The target was peptide methionine sulfoxide reductase MsrA from Streptococcus pyogenes serotype M28.

Target sequence: MERAIFAGGCFWCMVQPFEEQAGILSVRSGYTGGHLPNPSYEQVCAKTTGHTEAVEIIFDPEEISYKELVELYWVQTDPTDAFGQFEDRGDNYRPVIYYTTERQKEIAEQSKANLQASGRFDQPIVTTIEPAEPFYLAEDYHQGFYKKNPRRYAQSSAIRHQFLEENWS

Starting minibinder sequence: QREDLEILREQLRNAKEDPRYKERLREMYKPYREAAKQKGRPGLIANGRRRFELREDGTLVAASGDSIELSRDEVEELKDILQ

The two are predicted to dock like this:
């Protein structure tokens, strides 16, 4: 099994697309990339911890490759947005790929370079590729939110899904 | 776009306070530095949907016409990140 860690804005929205793929063992919402250990949701939302909202994916590389996960990650995000993701504005929503191995770094760097060269976006790809740091699980309320609160999830994800349809279709 | 100007200001304040965060922000802004250099516009932050420009008086202006005034420290931090 291998770990992948992605920050692409609201972690409620980042679970379902990965969890639906074959070869995925788990997808958990959490906080990473900042300096405060064991942060609360409220502390991260105050934008003072340096943490991003992120998902931790445990996957079988024999069933789904890290490269495939990175490509799926891109299409969940606006990779040109340094100031948030969709209606979720702030540094705690910044787009980041956190690599756990040097091979993951190489794959992510090549995928980013290919995306930039593809001409799909006229704007620069601002997603950073950073070494993984401790991942702090979010509160239970946040885990699997799309299943627990489907109406609230639908409301909070509407602008994201509109963007994804318009820009990644 | 006014909300994004305020977020940029917050990023600058965090960068002043935390060197690790500043390093990450500089990496995120690298494409903006490269684009601004190619265009000869050192205060430009542009990604096609969002265009911000730092004026000489310390005003950060969005394409929408929204603006904020940055403090002297915030201007110096932004110049360092865009350099």
């Amino acid at each position: 099994m291998e770990r992948a860690i992605f920050a692409g804005g609201c972690f409620w929205c980042m679970v379902q697309p990965f969890e639906e793929q074959a070869g995925i063992l788990s997808v958990r919402s959490g906080y990473t990339g900042g300096h405060l250990p064991n942060p609360s949701y409220e502390q991260v939302c105050a934008k003072t911890t340096g943490h991003t909202e992120a998902v931790e994916i445990i996957f079988d590389p024999e069933e789904i490759s890290y490269k495939e996960l990175v490509e799926l990650y891109w299409v969940q995000t606006d990779p040109t947005d340094a100031f948030g993701q969709f209606e979720d504005r702030g540094d705690n929503y910044r787009p980041v790929i956190y690599y756990t191995t040097e091979r993951q770094k190489e794959i992510a760097e090549q995928s980013k370079a290919n995306l930039q060269a593809s001409g799909r976006f006229d704007q620069p790809i601002v997603t950073t590729i950073e070494p993984a740091e401790p991942f702090y699980l979010a509160e239970d309320y946040h885990q699997g939110f799309y299943k627990k609160n489907p109406r609230r999830y639908a409301q909070s994800s509407a602008i994201r899904h509109q963007f994804l349809e318009e820009n990644w279709s | 776009q006014r909300e994004d100007l305020e977020i940029l200001r917050e990023q600058l304040r965090n960068a002043k306070e935390d060197p690790r965060y500043k390093e990450r922000l500089r990496e995120m802004y690298k494409p903006y530095r490269e684009a601004a250099k190619q265009k000869g516009r050192p205060g430009l932050i542009a990604n096609g949907r969002r265009r911000f420009e730092l004026r000489e008086d310390g005003t950060l202006v969005a394409a929408s016409g929204d603006s904020i005034e940055l403090s002297r420290d915030e201007v110096e931090e932004l110049k360092d990140i865009l350099q």

All structures and all shifts in binding described here were predicted computationally, and none was confirmed by measurement.

## Step 1: Positions 20, 31 and 52

Following R20->H + P31->W + F52->L, the binder's predicted affinity decreased relative to the starting design, which remained the baseline. In helix 2, R20 had formed a salt bridge with target E133 and P31 had rested on target P124, while F52 in strand 1 had met target F83. The variant could not be placed reliably, so its contacts offered no explanation.

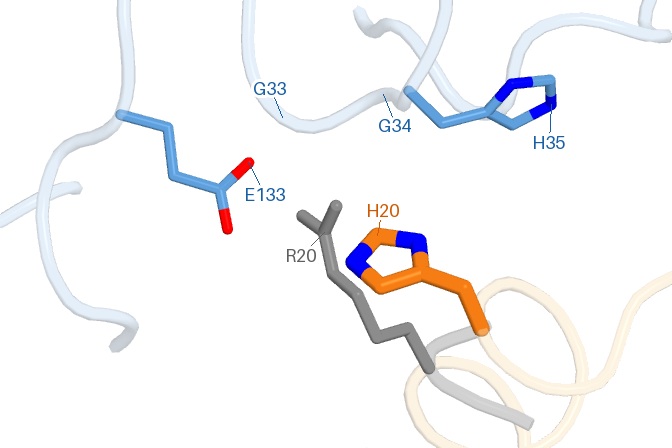
R20->H near target G33, G34, H35 and E133, with the old side chain gray, the new one orange and target residues blue. Dashes in these pictures mark polar contacts in a single prediction; the text goes by what most predictions agree on, which may be fewer bonds.

## Step 2: Positions 4 and 14

For this binder, D4->M + N14->Y in helix 1 was predicted to hinder binding and was dropped. D4 had lain against target F83 and paired with target R89, whereas N14 had only grazed target K47. Methionine cannot form that salt bridge, a plausible cost, but no dependable model of the new complex was available to check this.

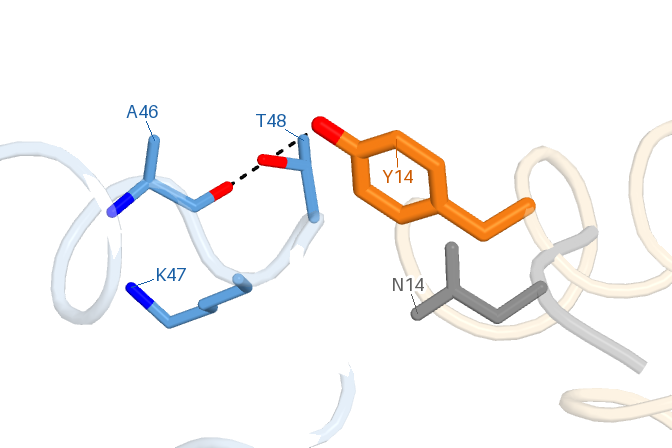
N14->Y beside target A46, K47 and T48.

## Step 3: Positions 21 and 52

In the Y21->F + F52->W variant, predicted recognition of the target was slightly poorer, and the baseline stood. Y21 in helix 2 had hydrogen-bonded to target D91, which the phenylalanine side chain cannot do, and tryptophan added bulk where F52 had met target F83. Either might have mattered, but the binding arrangement was uncertain.

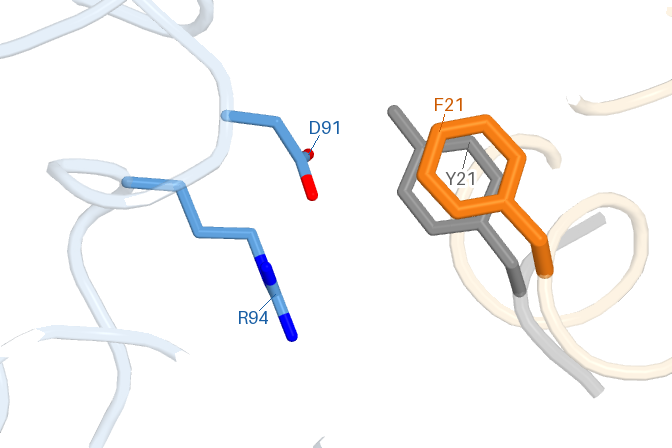
Y21->F near target D91 and R94.

## Step 4: Position 79

Where K79->R was made, computed affinity climbed slightly, and the variant became the baseline. Neither side chain at this helix 3 position made lasting contact with the target. Elsewhere, binder Y29 settled against target F83, and binder R24 lost its salt bridge to target E130. These shifts did not clearly explain the small gain.

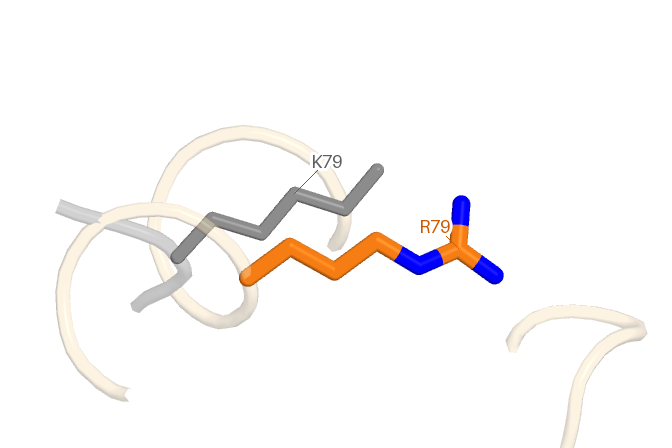
K79->R, with no target residue close enough to be drawn.

## Step 5: Positions 7, 29 and 48

Under I7->V + Y29->L + G48->Y, modelled binding was essentially unaffected, and the changes were not kept. V7 preserved helix 1 packing with target R89 and G90 and added target F83, which L29 also still touched. In the loop, Y48 traded glycine's backbone hydrogen bonds with target T80 and Q123 for wider packing and hydrogen bonds to target D122. The extra contact brought no evident net benefit.

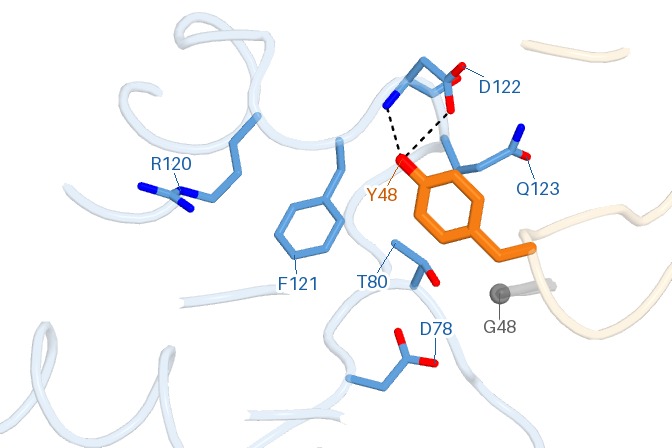
G48->Y among target T80, F121, D122 and Q123.

## Step 6: Positions 7 and 28

The complex with the binder bearing I7->T + M28->Q was predicted to be about as tight as with the baseline, which was retained. T7 touched target F83 and G90, where isoleucine had touched target R89 and G90. In helix 2, Q28 kept methionine's contact with target A82 and also reached target T128. Binder R50 lost its salt bridge to target D81, so gains and losses may have cancelled.

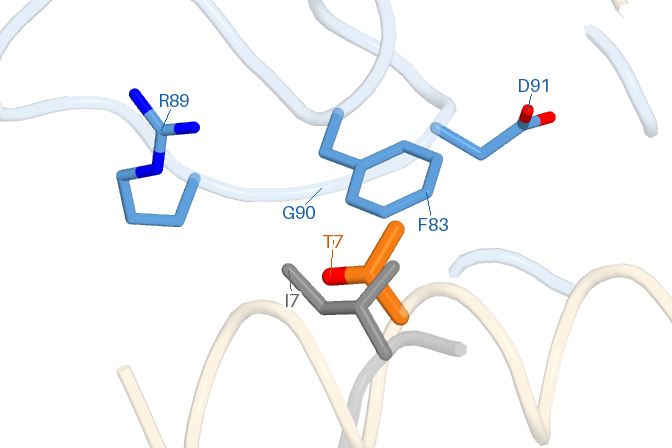
I7->T beside target F83, R89, G90 and D91.

## Step 7: Position 51

Following R51->A, predicted affinity was maintained at about the baseline level, and the change was not carried forward. The loop arginine had only brushed target Q123, and alanine made no persistent contact. The long, charged side chain therefore seemed to contribute little in this design.

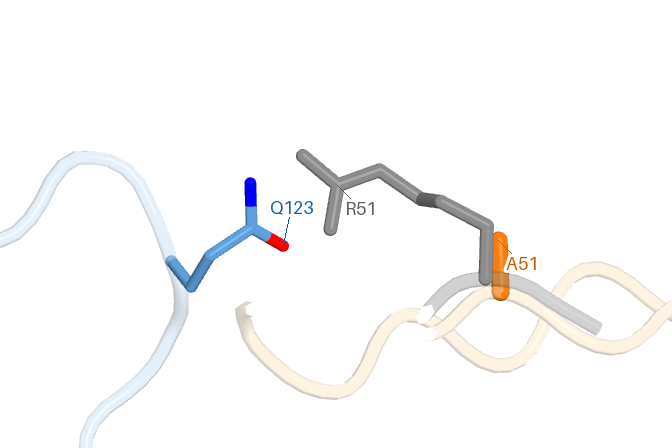
R51->A near target Q123.

## Step 8: Position 29

For this binder, Y29->V was computed to be roughly binding-neutral, leaving the baseline unchanged. Valine sat against target F83, as tyrosine and leucine had. This helix 2 position apparently could supply nonpolar contact without an aromatic ring or a hydroxyl group.

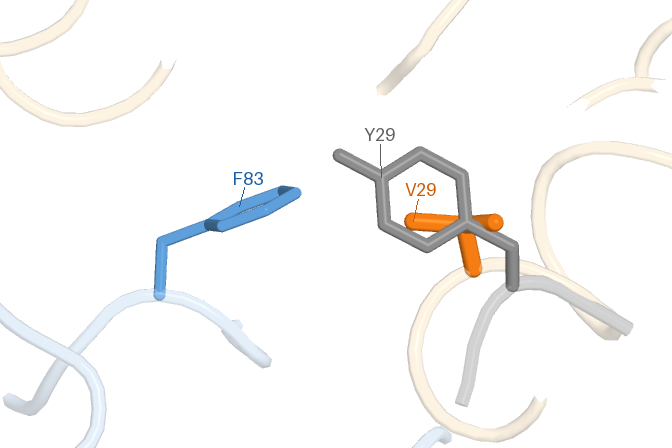
Y29->V next to target F83.

## Step 9: Positions 4, 31 and 48

In the D4->W + P31->M + G48->T variant, modelled recognition was poorer, and the changes were discarded. W4 still touched target F83 but lacked the salt bridge to target R89. M31 retained proline's contact with target V126 but lost target P124. T48 engaged target Q123 while giving up the backbone hydrogen bond to target T80. Each change removed an interaction, so none could be singled out.

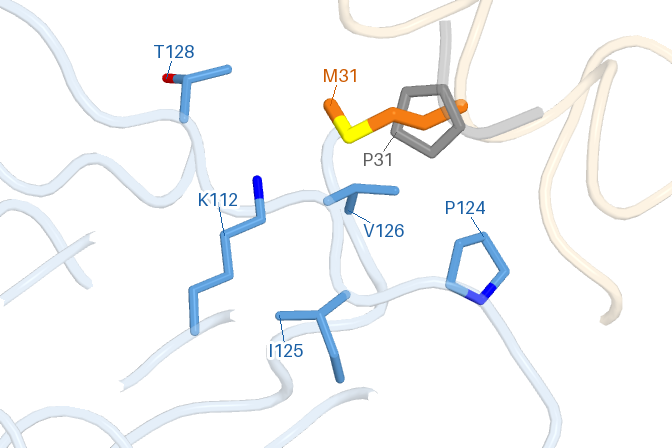
P31->M near target K112, P124, I125, V126 and T128.

## Step 10: Positions 14, 28 and 29

Where N14->R + M28->Q + Y29->F was made, predicted affinity climbed, and all three entered the baseline. Unlike asparagine, the longer R14 hydrogen-bonded to the backbone of target K47. Q28 replaced methionine's packing on target A82 with a hydrogen bond to its backbone and touched target T128, while F29 stayed against target F83. Polar side chains pairing with the target's backbone offered a plausible reason, although this step did not separate their contributions.

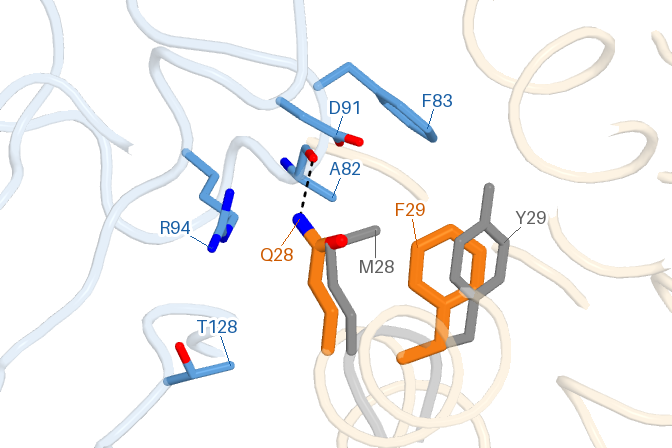
M28->Q + Y29->F near target A82, F83 and T128.

## Step 11: Position 31

Under P31->W, computed binding was worse, so proline stayed. It had fitted against target P124 and V126, whereas tryptophan met target K112 and V126. Binder Q28 also lost contact with target T128, and binder Q11 its hydrogen bond to target D91. The large indole ring may have shifted how the helices were seated.

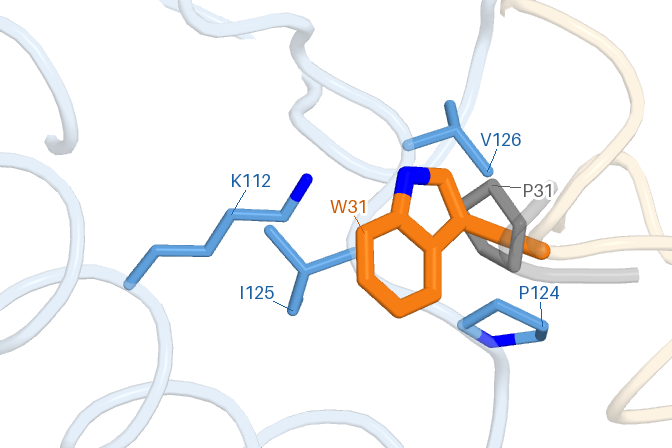
P31->W beside target K112, P124, I125 and V126.

## Step 12: Position 47

The complex with the binder bearing N47->I was predicted to be tighter, making this the new baseline. The loop asparagine had hydrogen-bonded to target D81, while isoleucine merely skimmed target F83, so local contacts did not explain the gain. It may have come from repositioning: binder R51 gained a salt bridge and a hydrogen bond with target D122, and binder P31 reached target I125.

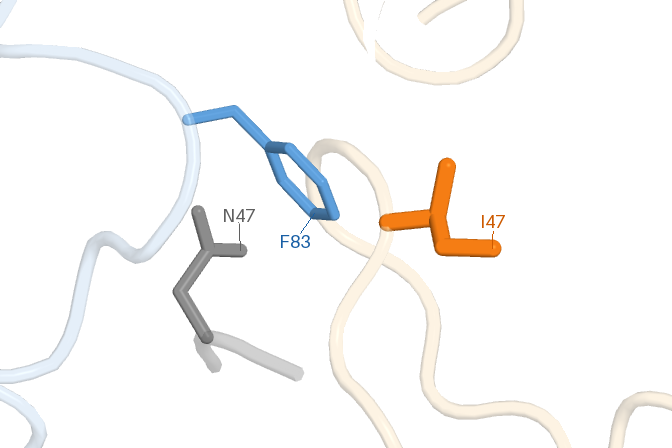
N47->I near target F83, with the old binder laid onto the new pose.

## Step 13: Positions 39, 47 and 52

Following K39->A + I47->N + F52->I, predicted affinity increased, and the set was carried forward. The restored N47 hydrogen-bonded to target D81 and the backbone of target A82, and touched target F83. I52 also reached that ring, which F52 had left, as did binder I45. Position 39 in helix 2 had no stable contact before or after. Fuller enclosure of target F83 may have helped, but the step did not show that asparagine alone beat isoleucine.

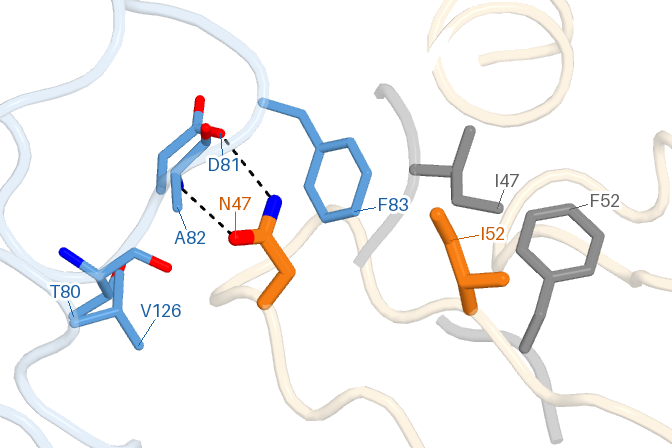
I47->N + F52->I near target D81, A82 and F83, with the old binder laid onto the new pose.

## Step 14: Position 28

For this binder, Q28->M was predicted to hinder binding severely, and glutamine was kept. Methionine touched target A82, R94, P95 and T128, but could not reproduce the amide's hydrogen bond to the backbone of target A82. Binder Q11 and I45 also lost interactions. This isolated reversal suggested that a well-placed polar group mattered more here than broader nonpolar packing.

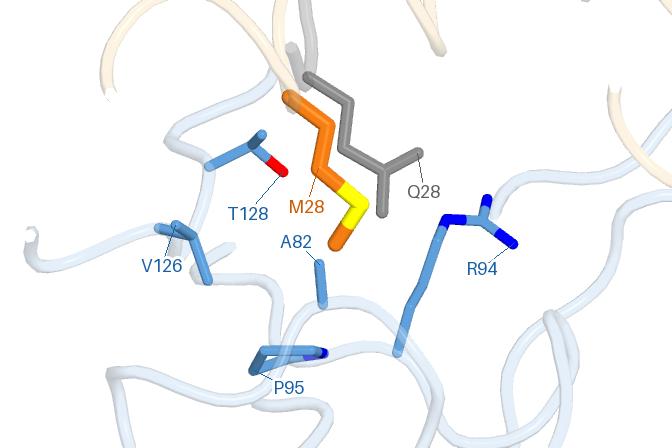
Q28->M among target A82, R94, P95 and T128.

## Step 15: Positions 28, 29 and 47

In the Q28->W + F29->Y + N47->K variant, computed recognition was far poorer, and the baseline held. W28 lay against target D91 and R94, K47 turned toward target D122 and Q123, and Y29 made fuller contact with target F83. The hydrogen bonds from Q28 and N47 to the target's D81 and A82 segment were gone, a likely source of the loss.

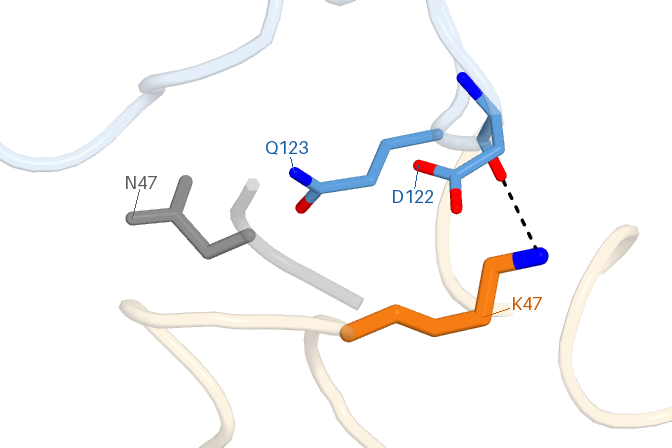
N47->K near target D122 and Q123, with the old binder laid onto the new pose.

## Step 16: Positions 11 and 49

Under Q11->H + R49->K, predicted binding was better, and both changes joined the baseline. In helix 1, H11 rested against target D91, to which glutamine had hydrogen-bonded. In the loop, K49 lost arginine's glancing contact with target Q123. Binder R14 gained packing with target T48, but the contacts gave no clear reason for the improvement.

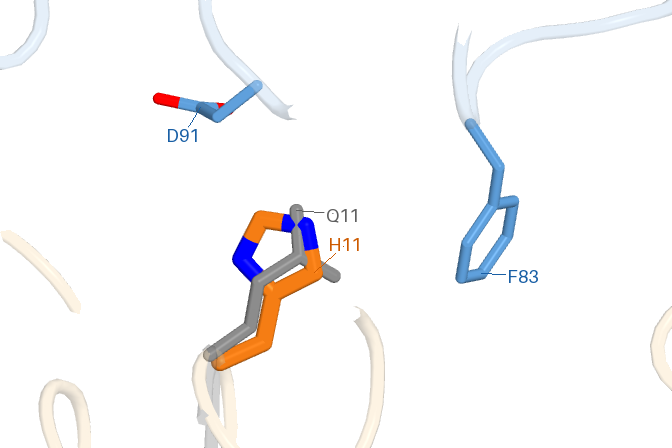
Q11->H beside target F83 and D91.

## Step 17: Positions 31 and 32

The complex with the binder bearing P31->E + Y32->R was predicted to be far looser, and the pair was rejected. Both original helix 2 residues had leaned on target V126, and Y32 also on target F83. Charged groups are costly to bury against such nonpolar side chains, though without a trustworthy model of the variant this remained an inference.

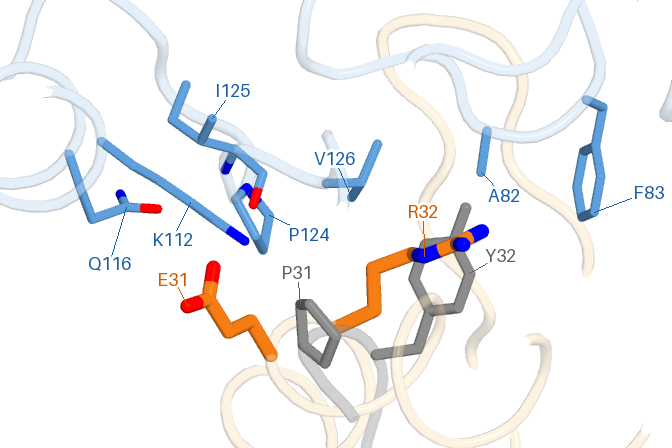
P31->E + Y32->R near target F83, P124 and V126.

## Step 18: Position 7

Following I7->N, predicted affinity decreased, and isoleucine stayed. I7 had covered target F83, R89 and G90, whereas asparagine left the ring and scarcely reached the other two. Valine and threonine, tolerated in earlier combinations, had both touched target F83, suggesting that this site suited a branched side chain with some nonpolar surface.

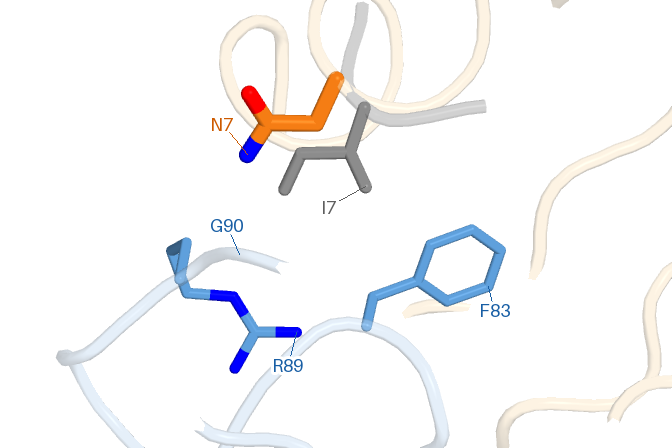
I7->N beside target F83, R89 and G90.

## The resulting design

The best design was the baseline from step 16, predicted to bind far better than the start. It carried Q11->H + N14->R + M28->Q + Y29->F + K39->A + R49->K + F52->I + K79->R.

Final sequence: QREDLEILREHLRRAKEDPRYKERLREQFKPYREAAKQAGRPGLIANGKRRIELREDGTLVAASGDSIELSRDEVEELRDILQ

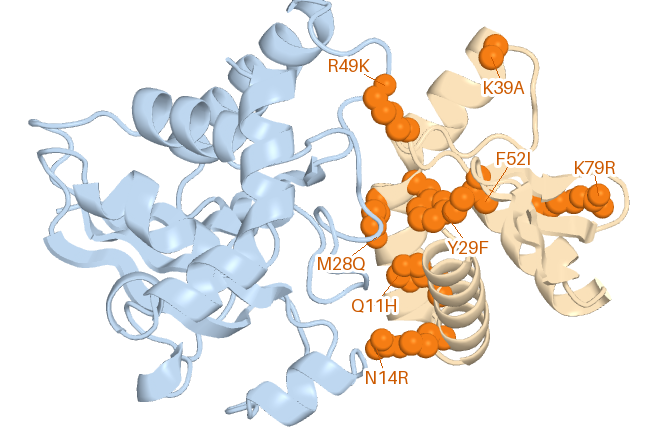
The whole final complex, with the target pale blue, the binder pale orange and side chains that differ from the start as orange spheres.

## What the target wanted

The predictions favored a largely nonpolar collar around target F83, supplied by binder I7, L8, F29, Y32, I45 and I52, with compact P31 against target V126. Position 29 tolerated a smaller hydrophobic residue.

Around that collar they favored polar side chains. Binder Q28 had the strongest support, although its hydrogen bond to target A82 was not seen in the final model, where it lay against target T128. Binder D4 paired with target R89, binder H11 and R24 met target D91, and binder R14 reached the backbone of target K47 and T48. In the binder's loop, G48 bonded to the backbone of target T80 and N47 to target D81 and A82, though isoleucine also served at 47 in a shifted arrangement.

The predictions argued against methionine at binder position 28, tryptophan at 31 and asparagine at 7. From combined changes only, they also disfavored charges at 31 and 32 and loss of the acid at 4.